Scientist: A tryptophan sits in a loop of our target, glutaredoxin, just ahead of a pair of cysteines.

The target sequence is: MSDTTPTVTIYSTNWCAFCNTEKQWMDKLGVKYISKNVEEDAGAQKELMEKLGGNFQGVPVTDIGGEIILGFDRMKLQNALKKNDLIPQAV

The starting nanobody is: QVQLVESGGALVQPGGSLRLSCAASGFTSEYYLDSWYRQAPGKEREWVAAIFSRGGVASYEDSVKGRFTISRDDARNTVYLQMNSLKPEDTAVYYCARHQRGEYYWVRYWGQGTQVTVSS

How do they meet?

Colleague: That tryptophan is target Trp15, and the site also includes loops around Glu39 and Phe56 and a helix bearing Gln45 and Met49. All structures and binding effects here are computed, not measured, and reflect a structure prediction model's assessment of the interface.

Scientist: What does Phe52Leu do in the binder's CDR2?

Colleague: The mutant is predicted to bind more weakly. The phenylalanine rests against target Gln45, Met49 and Phe56, whereas leucine yields no reliable pose. Hydrophobicity alone may be insufficient here.

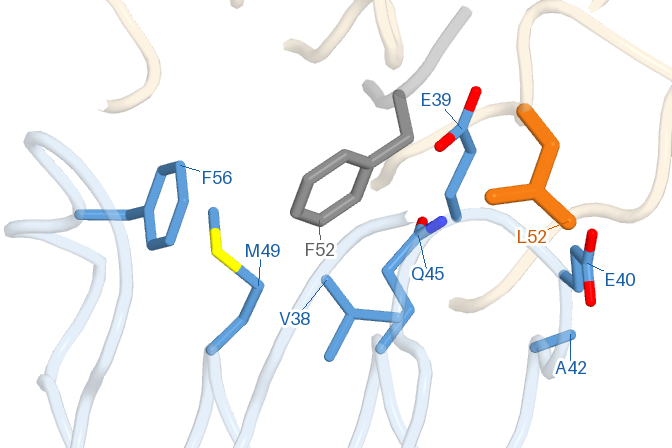
Phe52Leu, with the old side chain gray, the new one orange, and target residues including Gln45, Met49 and Phe56 blue. Only one of the repeated predictions is pictured each time, with dashes for its possible hydrogen bonds; the text follows the consensus of the predictions, so the two can differ.

Scientist: And Phe52Tyr with Trp106Val?

Colleague: The calculation disfavors the pair and cannot place the binder confidently. Valine removes the broad CDR3 ring lying on target Phe56 and Gly58, but that loss cannot be separated from tyrosine's added hydroxyl.

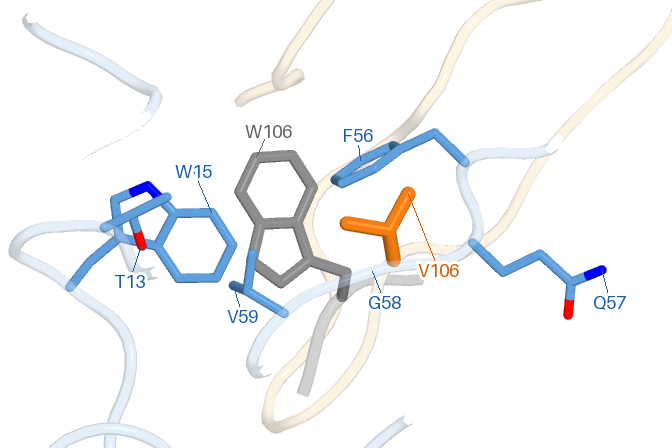
Trp106Val beside target Trp15, Phe56 and Gly58.

Scientist: What about Leu33Lys with Phe52Glu?

Colleague: They are predicted to destabilize the complex. Both original side chains touch target Met49 and Phe56, a greasy patch that plausibly resists charges, although the new contacts are uncertain.

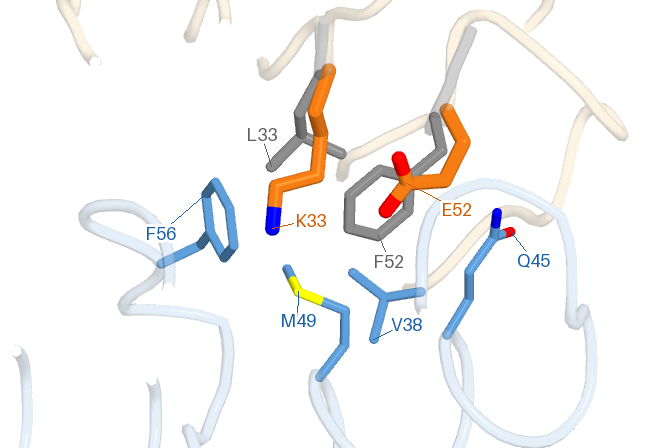
Leu33Lys and Phe52Glu, overlaid on the parent's pose, near target Met49 and Phe56.

Scientist: How does the uncharged Phe52Gln fare?

Colleague: It is less likely to bind, by the model, and no dependable arrangement emerges. A flexible amide probably cannot replace the flat ring against target Met49 and Phe56.

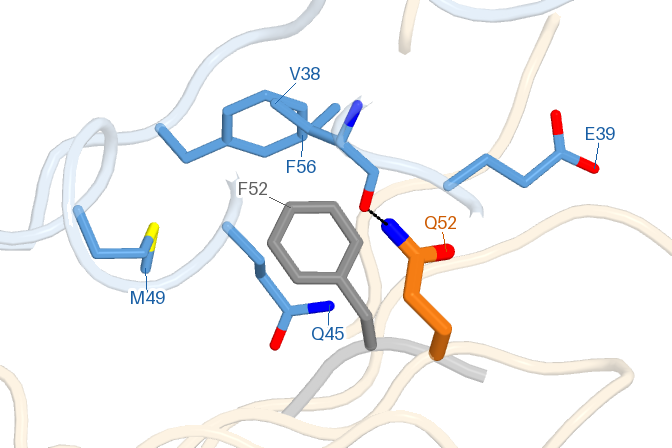
Phe52Gln near target Gln45, Met49 and Phe56.

Scientist: What happens with Val57Asp and Trp106Asn?

Colleague: The modelled interface deteriorates. Binder Val57 meets target Ala42 and Lys46, while Trp106 covers the target's Phe56 loop. Small polar replacements may sacrifice both contacts, but the pose is unresolved.

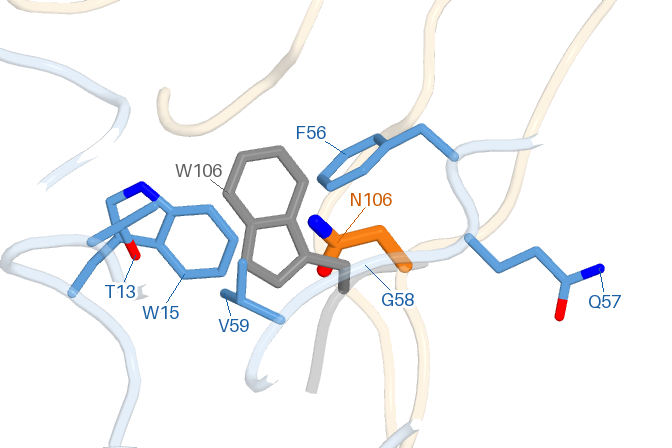
Trp106Asn beside target Trp15, Phe56 and Gly58.

Scientist: And Phe52Ile with Ser59Glu?

Colleague: Predicted binding weakens, with no trustworthy geometry. The binder loses its ring at 52 and gains a charge where its serine touches target Met49; either could be responsible.

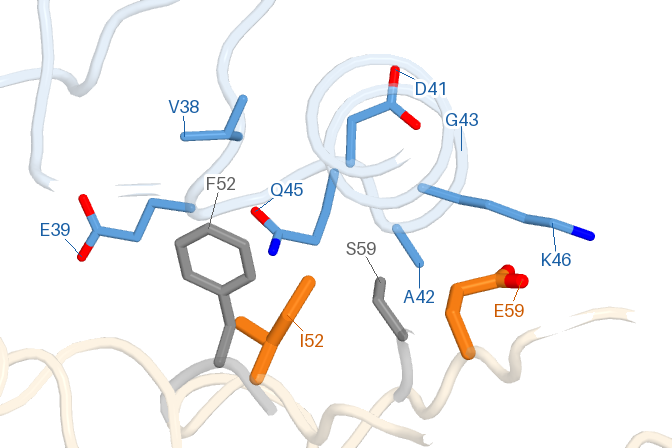
Phe52Ile and Ser59Glu near target Glu39, Gln45 and Lys46.

Scientist: What of Val57Thr with Ser59Asn?

Colleague: The modelled interface is about as good as before, so the parent sequence stays. Binder Thr57 hydrogen-bonds to target Gln45 and still touches Lys46, while binder Asn59 keeps the contact with target Met49. The extra hydrogen bond brings no evident net gain.

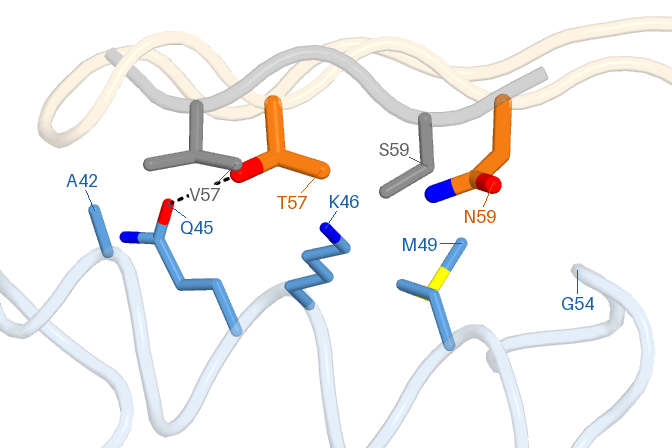
Val57Thr and Ser59Asn beside target Gln45, Lys46 and Met49.

Scientist: What does reversing a CDR3 charge with Arg101Glu do?

Colleague: This mutant is predicted to bind more tightly and becomes the parent sequence. Arginine lies against target Trp15, whereas glutamate only grazes Trp15 and Cys16, so local contacts don't explain the gain. The pose shifts, however: binder Phe52 leaves target Phe56 and reaches Thr13 and Glu39, and binder Val57 meets target Glu40.

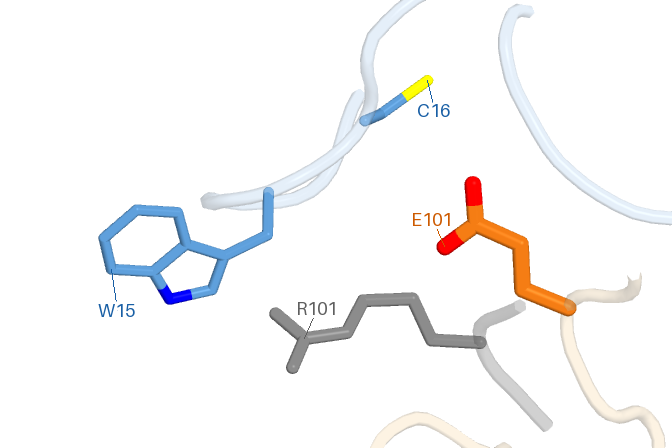
Arg101Glu beside target Trp15 and Cys16.

Scientist: From there, how about Glu101Ser with Trp106His?

Colleague: The pair is disfavored by the calculation. Binder Ser101 touches target Trp15, and the histidine hydrogen-bonds to the backbone of target Gln57. But the smaller ring loses target Phe56 and Val59, suggesting that coverage matters more than that bond.

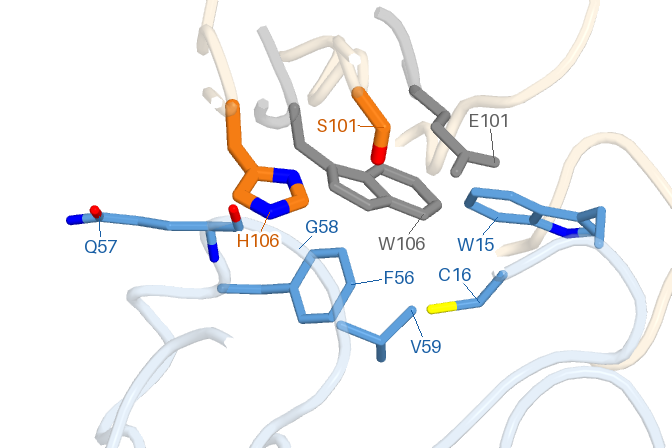
Glu101Ser and Trp106His near target Trp15, Phe56 and Gln57.

Scientist: And Phe52Leu together with Arg54His?

Colleague: The modelled interface deteriorates sharply, leaving no credible pose. Binder Phe52 now nestles among target Thr13, Val38, Glu39 and Gln45, while binder Arg54 only brushes target Trp15 and Glu39. Losing the ring is a plausible cause, though histidine may contribute.

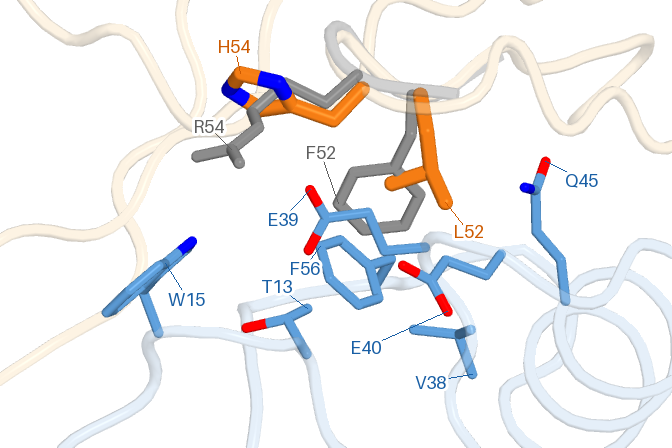
Phe52Leu and Arg54His, overlaid on the parent's pose, near target Trp15, Glu39 and Gln45.

Scientist: What about Tyr31Phe in CDR1 with Phe52Asn?

Colleague: Weaker binding is predicted. Binder position 31, which contacts target Trp15, loses only a hydroxyl, while 52 loses its whole ring. Without a settled pose, the new contacts are unknown.

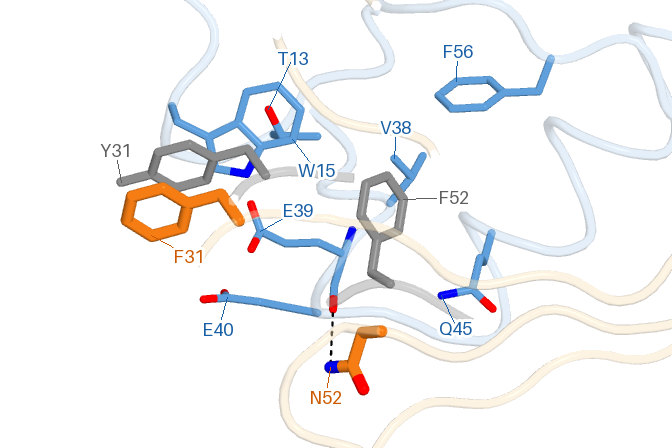
Tyr31Phe and Phe52Asn near target Trp15, Glu39 and Gln45.

Scientist: And Tyr31Lys with Phe52Tyr?

Colleague: Together they are predicted to stabilize the complex, and both enter the parent sequence. Binder Lys31 still lies against target Trp15, and the new tyrosine's packing narrows to target Glu39. Elsewhere, binder Glu101 gains a hydrogen bond to target Thr13, and binder Leu33 and Tyr104 meet target Gln45 and Phe18, respectively. The benefit may be indirect, and neither substitution can claim it alone.

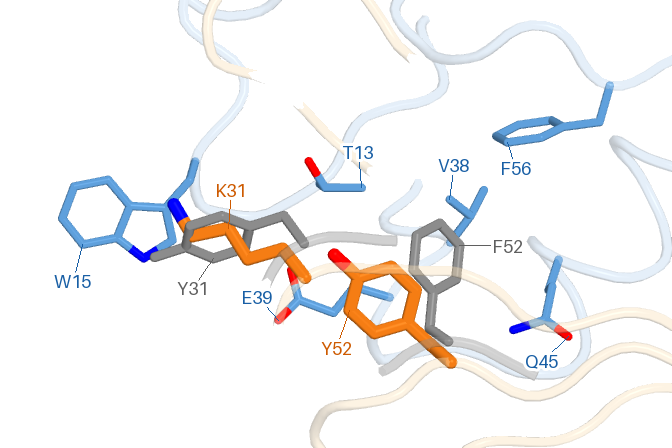
Tyr31Lys and Phe52Tyr near target Thr13, Trp15 and Glu39.

Scientist: What does Gly55Thr do in CDR2?

Colleague: The modelled interface improves, and the threonine is carried forward. Glycine makes no consistent contact, whereas threonine rests against target Glu39 and hydrogen-bonds to its backbone, probably giving the loop another anchor.

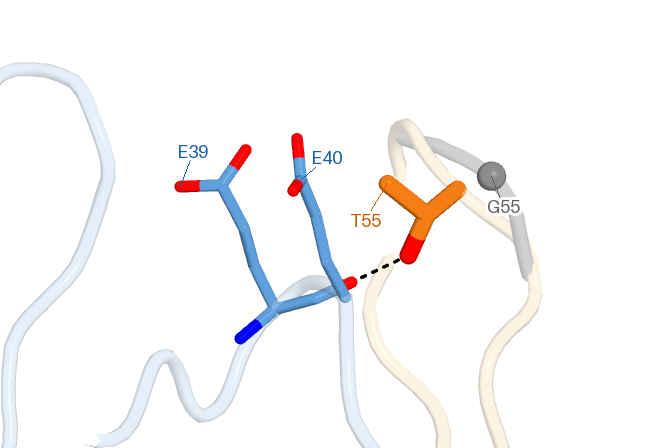
Gly55Thr beside target Glu39 and Glu40.

Scientist: How about Tyr52Thr with Ser59Gln?

Colleague: That mutant is far less likely to bind, by the model, and its placement is unclear. It removes the ring beside target Glu39, along with a serine that now hydrogen-bonds to target Gln45 and touches Lys46. The longer glutamine may also fit poorly against that helix.

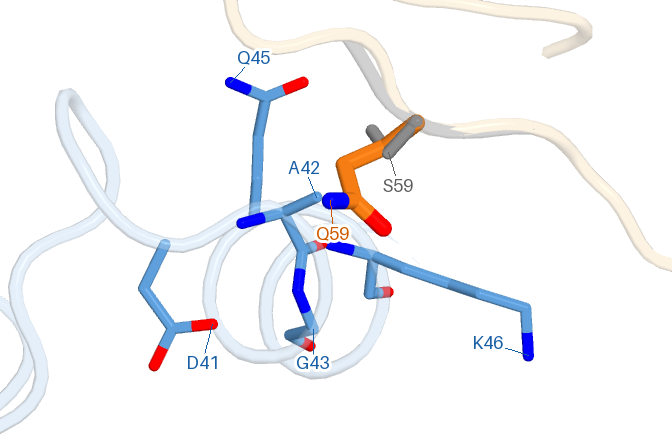
Ser59Gln, overlaid on the parent's pose, near target Ala42, Gln45 and Lys46.

Scientist: And Tyr52Trp with Arg108Ser?

Colleague: Tighter binding is predicted, so both join the parent sequence. The tryptophan spans target Thr13, Val38, Glu39, Gln45 and Phe56, hydrogen-bonding to Gln45 and the Val38 backbone. In CDR3, serine gives up arginine's hydrogen bond to target Asn55 and scarcely reaches Phe56. The larger ring offers a plausible explanation, but its effect isn't isolated.

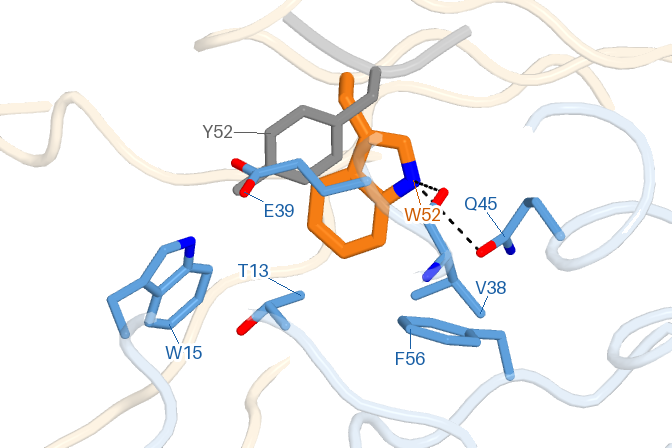
Tyr52Trp among target Thr13, Val38, Glu39, Gln45 and Phe56.

Scientist: What does Thr55Asn do?

Colleague: The calculation disfavors it, so threonine stays. Asparagine keeps the hydrogen bond to the target's Glu39 backbone but loses the packing there, and binder Trp52 no longer lies snugly against target Gln45 and Phe56. Threonine's branched shape seems to matter beyond its hydrogen bond.

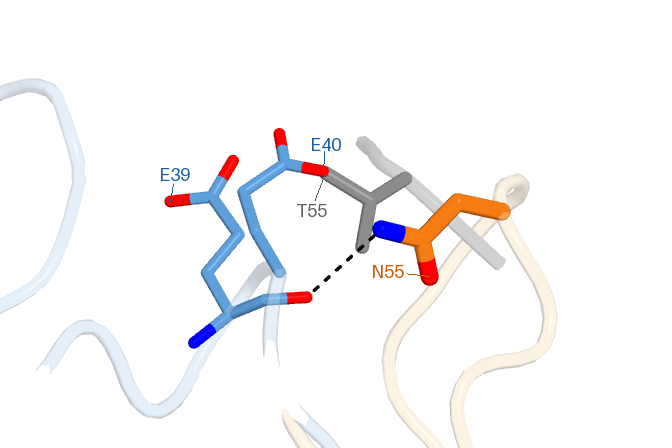
Thr55Asn beside target Glu39 and Glu40.

Scientist: Which sequence ranks highest overall?

Colleague: The one carrying Tyr31Lys, Phe52Trp, Gly55Thr, Arg101Glu and Arg108Ser. It is predicted to bind far more tightly than the start, with a confidently modelled interface.

Its sequence is: QVQLVESGGALVQPGGSLRLSCAASGFTSEKYLDSWYRQAPGKEREWVAAIWSRTGVASYEDSVKGRFTISRDDARNTVYLQMNSLKPEDTAVYYCARHQEGEYYWVSYWGQGTQVTVSS

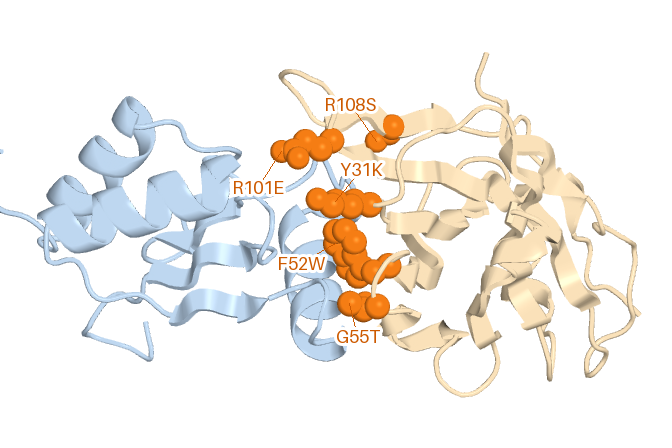
The final complex, with the target pale blue, the binder pale orange and side chains that differ from the start as orange spheres.

Scientist: So what does this target want from a binder?

Colleague: The predictions favor two large aromatic anchors: binder Trp52 between the target's Glu39 loop, Gln45 and Phe56, and binder Trp106 across target Trp15 and Phe56 through Val59. They also favor threonine at binder position 55 against target Glu39, and glutamate over arginine at binder 101, which joins the binder's Lys31 and Arg54 around target Trp15. Compact, neutral side chains at binder 57 and 59 suit the target helix.

The calculations argue against nonaromatic residues at binder 52 and against giving up packing at 55. They also disfavor shrinking 106 or placing charges at 33, 57 and 59, although that evidence comes only from paired substitutions.